# Tuning an antibody against a DUF1918 domain

The target is a DUF1918 domain-containing protein from Actinomycetota, and the starting design is an antibody Fv. Every structure and binding effect here comes from computation rather than measurement.

Target: MEIGTRVEVRNNFDHEWARGFEVIEVDMVSEEPAYRVKRTADGRPLPVWFTEDSIREERRGRGMWWV

Starting design: VH: EVQLVQSGAEVKKPGSSVKVSCKASGYTFGKYSINWVRQAPGQGLEWMGEIMPVLGIPFYAQKFQGRVTITADKSTSTAYMELSSLRSEDTAVYYCARSEYEEGGPKGFDYWGQGTTVTVSS VL: DIQMTQSPSSLSASVGDRVTITCRISENIYNNLAWYQQKPGKAPKLLIYAADNLEDGVPSRFSGSGSGTDFTLTISSLQPEDFATYYCQHQYGDEDTFGQGTKLEIK

The two are predicted to dock like this:
């Protein structure tokens, strides 16, 4: 995933996805990429890194229910 | 109806800690952030931090970094704010407040708790 | 850090007056500004969000304007119940900072 991609994220203990984030940094330190994101509503960067199984591209479509 | 109900008033000694609770009802707890705001007597509002309960991720104002801990328990729809190493200048009313974070643009803090008075005196 | 200057710090006005309170921010926050009213002994009440959106249940005499760095709260015809302290708040970047407040006294 590239910088600027709109994404959903989750924590490691809960499978519930949270919408409304954007990738701001990608780290390829090992073979597994890690991502930092910001909340698109206010631009607030999240203080944690997300691995690939905790981040996914946000579903498209204005007719989709956000909640 | 949306409600945020806070724990009762506290009187504390300098150097101790306080933990204030904020129980939410009337909405899906995980869909909104809970913010903590304090107000010293005769002073303005001061944002302390927020938590996103769905992710369990807190954000702290730089002024409080290292002294404040904000947590949430989704099973009880309750947020907590703990402030350590208390000083007399921490005497204030502490509020919790809800904010939306998933829609385009911020929408302010639309619901507030009743406030919790914390008095720090020797 | 983003600096906020709310002005005036206090003012006195008569019922029916048009009152203007301003909030100036040190960098572009787009429309990420809210206004609150607080009466003594009570929690703040949201009036305006996203610079110019009136919160449900707030009287239409309240309005917000501005974008970028300069924002204004206007009360078009002051009522006796508008005696309160008013706060602006930015909701941009790392923190949700409040202005110092404006105490509005009714003559």
């Amino acid at each position: 995933m590239e910088i600027g991609t709109r994404v959903e994220v989750r924590n490691n203990f809960d499978h519930e996805w949270a919408r409304g984030f954007e990738v701001i940094e990608v780290d390829m330190v090992s073979e597994e990429p890690a991502y930092r994101v910001k909340r698109t509503a206010d631009g607030r960067p999240l203080p944690v890194w997300f691995t690939e199984d905790s981040i996914r591209e946000e579903r498209r479509g204005r007719g989709m229910w956000w909640v | 109806e949306v409600q945020l109900v806070q724990s009762g008033a506290e009187v504390k000694k300098p150097g101790s800690s306080v933990k204030v609770s904020c129980k939410a009802s009337g909405y899906t707890f995980g869909k909104y952030s809970i913010n903590w705001v304090r107000q010293a007597p005769g002073q303005g509002l001061e944002w302390m931090g927020e938590i996103m309960p769905v992710l369990g991720i807190p954000f702290y104002a730089q002024k409080f970094q290292g002294r404040v801990t904000i947590t949430a328990d989704k099973s009880t729809s309750t947020a907590y704010m703990e402030l350590s190493s208390l000083r007399s200048e921490d005497t204030a009313v502490y509020y919790c407040a809800r904010s939306e974070y998933e829609e385009g643009g911020p929408k302010g803090f639309d619901y507030w708790g009743q406030g919790t008075t914390v008095t720090v005196s020797s | 850090d983003i600096q906020m200057t709310q002005s005036p710090s206090s003012l006195s006005a008569s019922v029916g007056d048009r009152v203007t309170i301003t909030c100036r921010i040190s960098e572009n926050i787009y429309n990420n500004l809210a206004w609150y009213q607080q009466k003594p002994g009570k929690a703040p009440k949201l009036l305006i969000y996203a610079a110019d959106n009136l919160e449900d249940g707030v009287p239409s005499r309240f309005s917000g304007s501005g974008s970028g760095t300069d924002f204004t709260l206007t009360i078009s015809s002051l009522q006796p119940e508008d005696f309160a302290t008013y706060y602006c708040q930015h909701q941009y970047g790392d923190e949700d900072t409040f202005g110092q407040g404006t105490k509005l006294e009714i003559k």

Residues are numbered sequentially along each chain. Heavy-chain CDR-H2 lays hydrophobic side chains across the target's Val9, Phe21, Leu46 and Pro47, while its Glu50 forms salt bridges with target Arg39 and Arg44. Light-chain CDR-L3 also gathers around Arg44. Each trial mutates the best design so far, the incumbent, and is compared with it.

1. How does heavy-chain Ser33Asp with light-chain Gly93Asn stack up against the incumbent? Behind it in predicted binding. Asp33, in CDR-H1, gains a salt bridge to target Arg39, but in CDR-L3 both position 93 and Glu95 lose backbone hydrogen bonds to target Arg44. Disturbing that loop may cost more than the new charge pair earns.

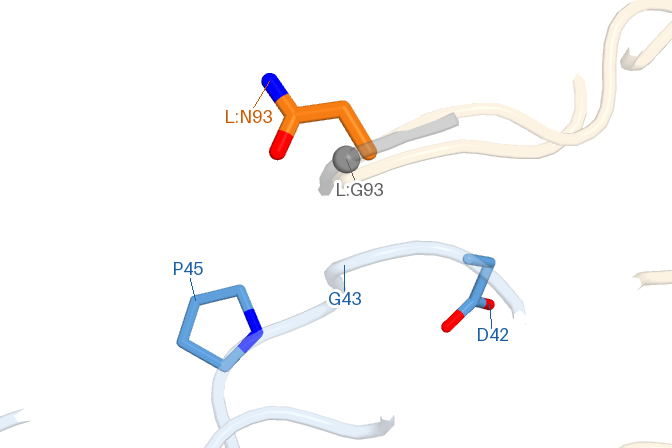
Light-chain Gly93Asn beside target Asp42, Gly43 and Pro45, with old side chains gray, new ones orange and target residues blue. The close-ups each come from a single predicted structure, whose polar contacts are dashed; the description keeps to bonds found in a majority of the models.

2. Is it correct to say that heavy-chain Glu50Gln with Gly105Phe outperforms the incumbent? No, it is predicted to underperform, and its placement is uncertain. Neutral glutamine cannot reproduce Glu50's salt bridges to the target arginines, a plausible cause. However, phenylalanine also adds bulk in CDR-H3, where glycine only grazed target Ala41.

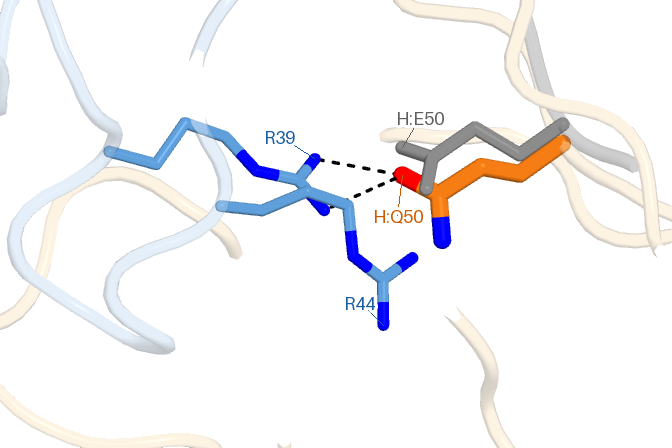
Heavy-chain Glu50Gln with target Arg39 and Arg44.

3. Do heavy-chain Gly56Ser and Ile57Gln, with light-chain Gly93Phe, make the association less stable? Yes, far less stable in the prediction. No reliable pose emerges to show why. Glutamine replaces a hydrophobic CDR-H2 contact with target Pro47, and removing glycines near target Asn11 and Asp42 could strain both loops.

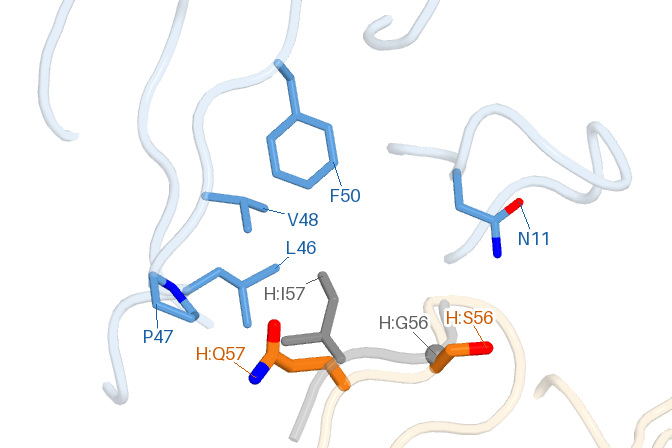
Heavy-chain Ile57Gln and Gly56Ser with target Asn11, Leu46, Pro47, Val48 and Phe50.

4. With heavy-chain Leu55Phe, Ile57Ala and Phe59Arg, does the antibody bind more tightly or more loosely? Much more loosely, the prediction says. All three original CDR-H2 residues rested against the target, from Val9 across to Pro47. The new pose is unresolved, but alanine offers less surface, and arginine could repel target Arg44.

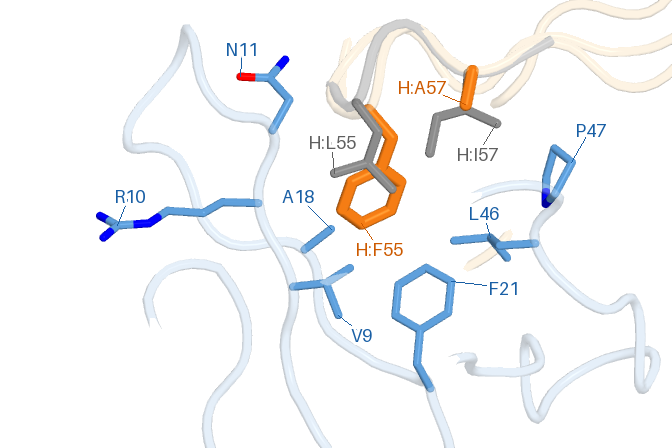
Heavy-chain Leu55Phe and Ile57Ala, overlaid on the incumbent's pose, with target Val9, Ala18, Phe21 and Pro47.

5. Would heavy-chain Phe59Glu with Tyr101Glu be preferred over the incumbent? No, the incumbent is predicted to bind far better, and the variant cannot be placed reliably. Phe59 and CDR-H3's Tyr101 lay against target Arg44 and Arg39, respectively. Acids might seem natural partners, but arginine also offers a flat face and a hydrocarbon stem, which the lost rings probably covered.

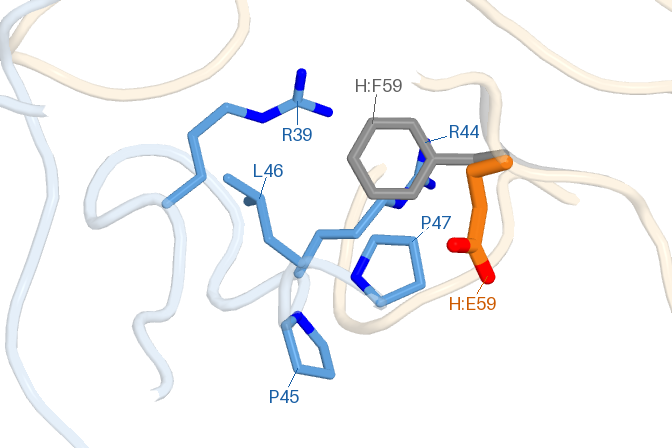
Heavy-chain Phe59Glu, overlaid on the incumbent's pose, with target Arg39, Arg44, Leu46 and Pro47.

6. How does the combination of heavy-chain Leu55Val, Tyr101Arg and Gly105Tyr compare? It trails in predicted binding. The shorter Val55 no longer reaches target Ala18, and Tyr105 merely brushes target Ala41. Arg101 pairs with target Asp42 but sits near the target's Arg39 and Arg44, where repulsion may offset that gain.

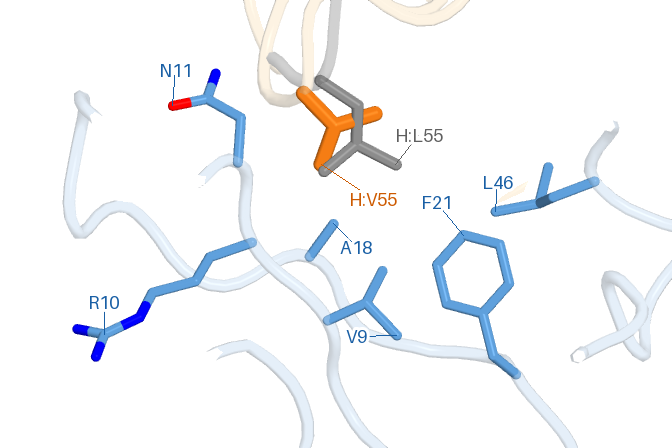
Heavy-chain Leu55Val with target Val9, Arg10, Asn11 and Ala18.

7. Does heavy-chain Tyr101Ala with light-chain Gly93Phe outperform the incumbent? No, it is expected to bind worse. Phe93 keeps the backbone hydrogen bonds and adds contact with target Pro45, while Ala101 hardly reaches target Arg39. Uncovering that arginine is a likely cost, though Phe93 may contribute too.

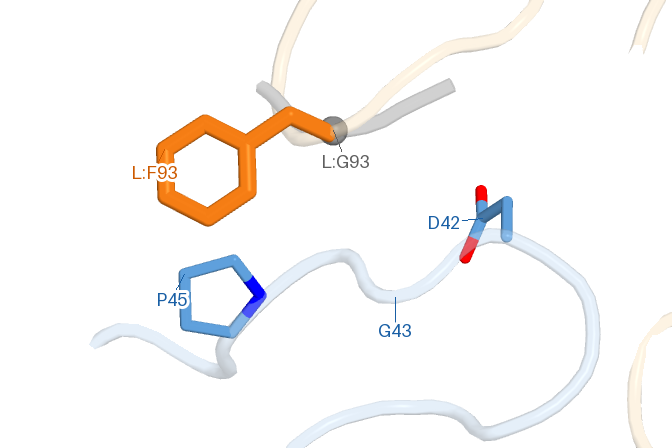
Light-chain Gly93Phe with target Asp42, Gly43 and Pro45.

8. Do heavy-chain Gly104Asp and light-chain Asp94Glu destabilize the association? No, it is predicted to become more stable, and both carry forward. The longer Glu94, in CDR-L3, retains the backbone hydrogen bond to target Arg44 and now reaches target Pro45. That may help, although heavy-chain Met52 slips off target Arg39. Position 104, in CDR-H3, makes no lasting contact before or after.

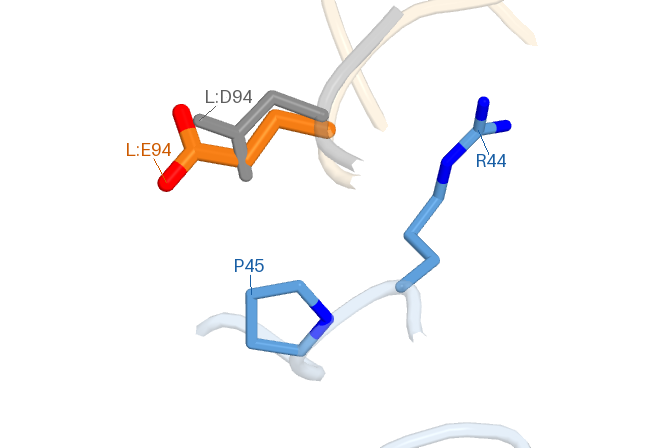
Light-chain Asp94Glu with target Arg44 and Pro45.

9. Is binding tighter or looser with heavy-chain Leu55Met and light-chain Tyr92Gly? Neither; predicted binding is about the same, so the incumbent stays. Met55 keeps target Val9 and Asn11 but gives up Arg10, Ala18 and Phe21. CDR-L3's position 92 remains peripheral, while Glu94 loses its hydrogen bond to target Arg44. Heavy-chain Pro106 gains contact with target Asp42, but the contacts don't clearly explain the tie.

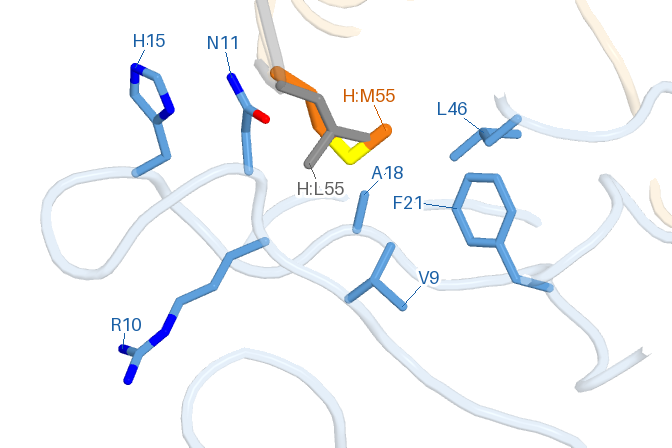
Heavy-chain Leu55Met with target Val9, Arg10, Asn11, Ala18 and Phe21.

10. Would light-chain Asn32Asp with Glu94Tyr be preferred for engaging the target? No, the incumbent is modelled to bind better. Tyr94 preserves glutamate's contacts, but light-chain Gly93 loses its backbone bond to target Asp42, and heavy-chain framework Trp47 leaves target Arg44. Asp32, in CDR-L1, brings negative charge to a position that skimmed Asp42 and may push it away.

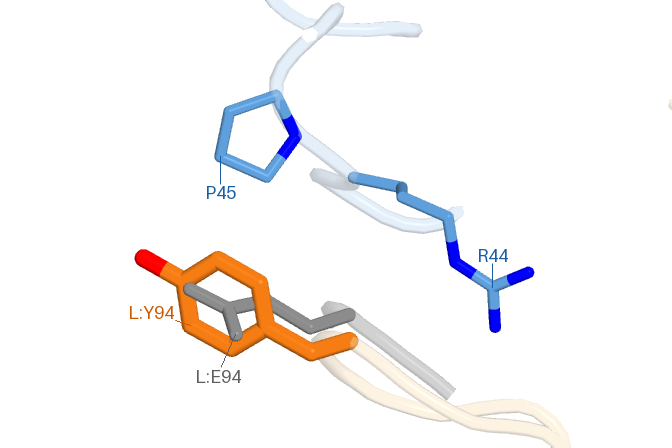
Light-chain Glu94Tyr with target Arg44 and Pro45.

11. Where does heavy-chain Tyr101Trp with Glu103Asp stand against the incumbent? Roughly level in the prediction, and neither mutation is kept. Trp101 still covers target Arg39, trading Ala41 and Asp42 for Phe21, so another large ring seems tolerable. Nearby in CDR-H3, the shorter Asp103 loses the salt bridge to target Arg6 and lies near target Glu58.

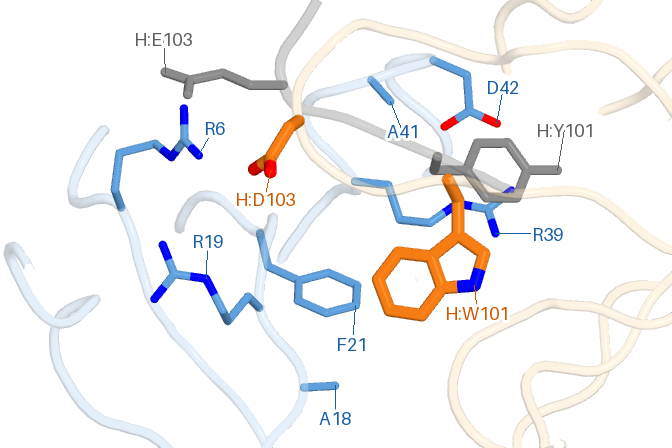
Heavy-chain Tyr101Trp and Glu103Asp with target Arg6, Phe21, Arg39, Ala41 and Asp42.

12. Is it fair to say that heavy-chain Gly30Ser with Val54Ile beats the incumbent? Yes, in predicted binding, and both join the design. In CDR-H2, Ile54 keeps contact with target Glu16 and extends to Ala18, though the backbone bond to target Asn11 goes. CDR-H1's Ser30 now lightly touches Glu16. Fuller coverage of this target loop may explain the gain.

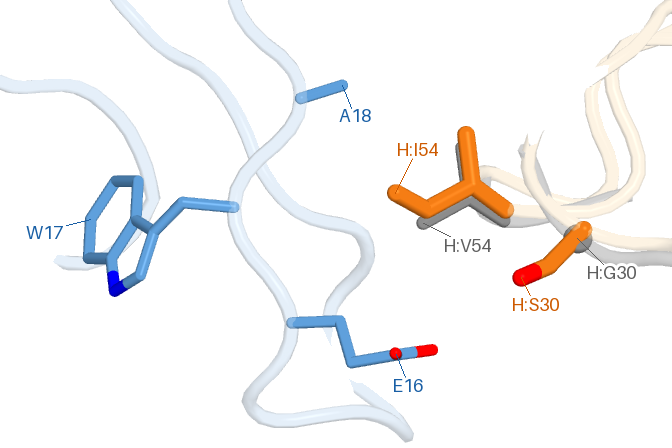
Heavy-chain Val54Ile and Gly30Ser with target Glu16, Trp17 and Ala18.

13. Does heavy-chain Met52Leu, with light-chain Gly93Tyr and Glu94Val, weaken the association? Yes, its predicted stability falls. In CDR-H2, branched Leu52 only skims target Phe21, where flexible methionine fitted closely. Tyr93 adds no contact, Val94 falls short of target Pro45, and heavy-chain Tyr101 leaves target Asp42. These losses apparently outweigh a new salt bridge between heavy-chain Glu103 and target Arg19.

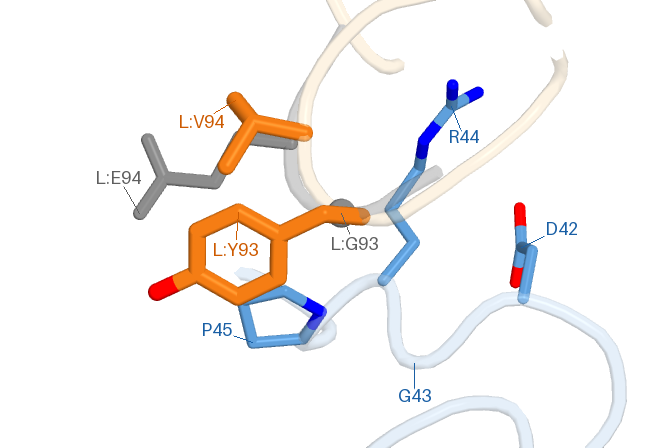
Light-chain Gly93Tyr and Glu94Val with target Asp42, Gly43, Arg44 and Pro45.

14. Do heavy-chain Lys31Ser, Phe59Ile and Glu103Asp tighten or loosen binding? They are predicted to tighten it, and all three carry forward. Ile59 stays against target Arg44 but leaves Leu46 and Pro47, and Asp103 this time retains the salt bridge to target Arg6. The contacts don't explain the gain. CDR-H1's position 31 has no stable contact either way, though removing lysine could suit this arginine-rich surface.

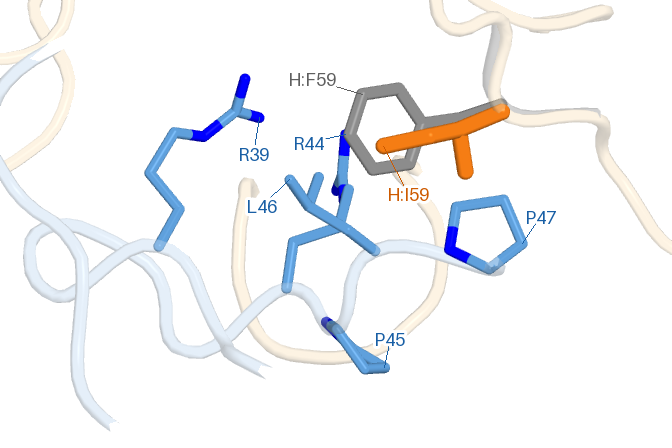
Heavy-chain Phe59Ile with target Arg44, Leu46 and Pro47.

15. Would heavy-chain Tyr101Phe with light-chain Asp96Tyr be the better choice? No, the incumbent's predicted binding is far stronger. Lacking a hydroxyl, Phe101 loses the hydrogen bond to target Arg39 and swaps Ala41 and Asp42 for Phe21. In CDR-L3, Tyr96 hydrogen-bonds to target Arg39 and Asp42 but sacrifices the salt bridge to Arg44, whose bond to light-chain Gly93 also goes. Since tryptophan was tolerated at 101, the lost charge is the stronger suspect.

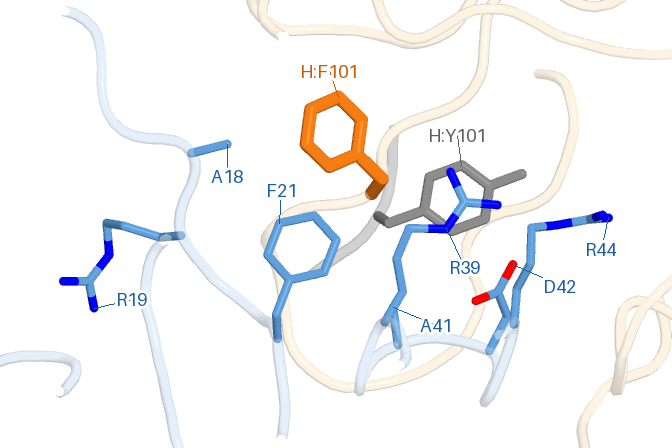
Heavy-chain Tyr101Phe with target Phe21, Arg39, Ala41 and Asp42.

The best design overall comes from trial 14. It carries heavy-chain Gly30Ser, Lys31Ser, Val54Ile, Phe59Ile, Glu103Asp and Gly104Asp, plus light-chain Asp94Glu. Its interface is confidently modelled, and its predicted binding far exceeds the starting design's.

Final design: VH: EVQLVQSGAEVKKPGSSVKVSCKASGYTFSSYSINWVRQAPGQGLEWMGEIMPILGIPIYAQKFQGRVTITADKSTSTAYMELSSLRSEDTAVYYCARSEYEDDGPKGFDYWGQGTTVTVSS VL: DIQMTQSPSSLSASVGDRVTITCRISENIYNNLAWYQQKPGKAPKLLIYAADNLEDGVPSRFSGSGSGTDFTLTISSLQPEDFATYYCQHQYGEEDTFGQGTKLEIK

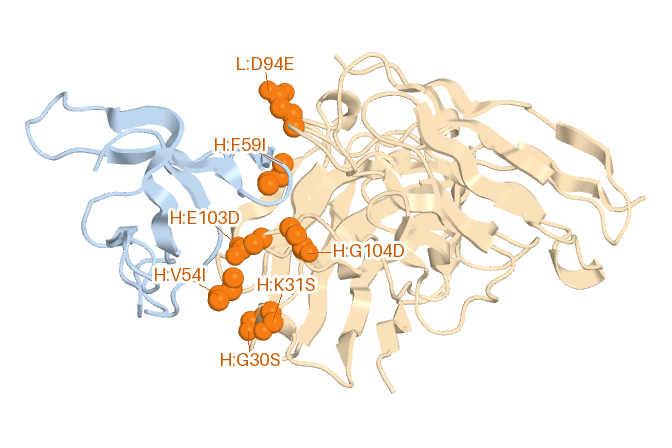
The final complex, with the target pale blue, the antibody pale orange and side chains that differ from the start as orange spheres.

What does this target want? Mutations always came in groups, so individual preferences are inferences. Around target Arg39 and Arg44, the predictions favor acids at heavy-chain 50 and light-chain 96, with hydrophobic cover from heavy-chain Trp47, Ile59 and a large aromatic at 101. Light-chain Gly93 and Glu94 suit the backbone hydrogen bonding around target Asp42 and Arg44.

Elsewhere, they favor hydrophobic heavy-chain residues: Met52 against target Phe21, Ile54 against Ala18, Leu55 against Val9 and Ile57 against Pro47. At the edges, an acid at heavy-chain 103 meets target Arg6, and heavy-chain Lys74 pairs with target Asp14 and Glu16, although that lysine was never varied.

The predictions disfavor variants that neutralize heavy-chain Glu50 or light-chain Asp96, put charge at heavy-chain 59 or 101, shrink heavy-chain 57 or make it polar, or replace light-chain Gly93.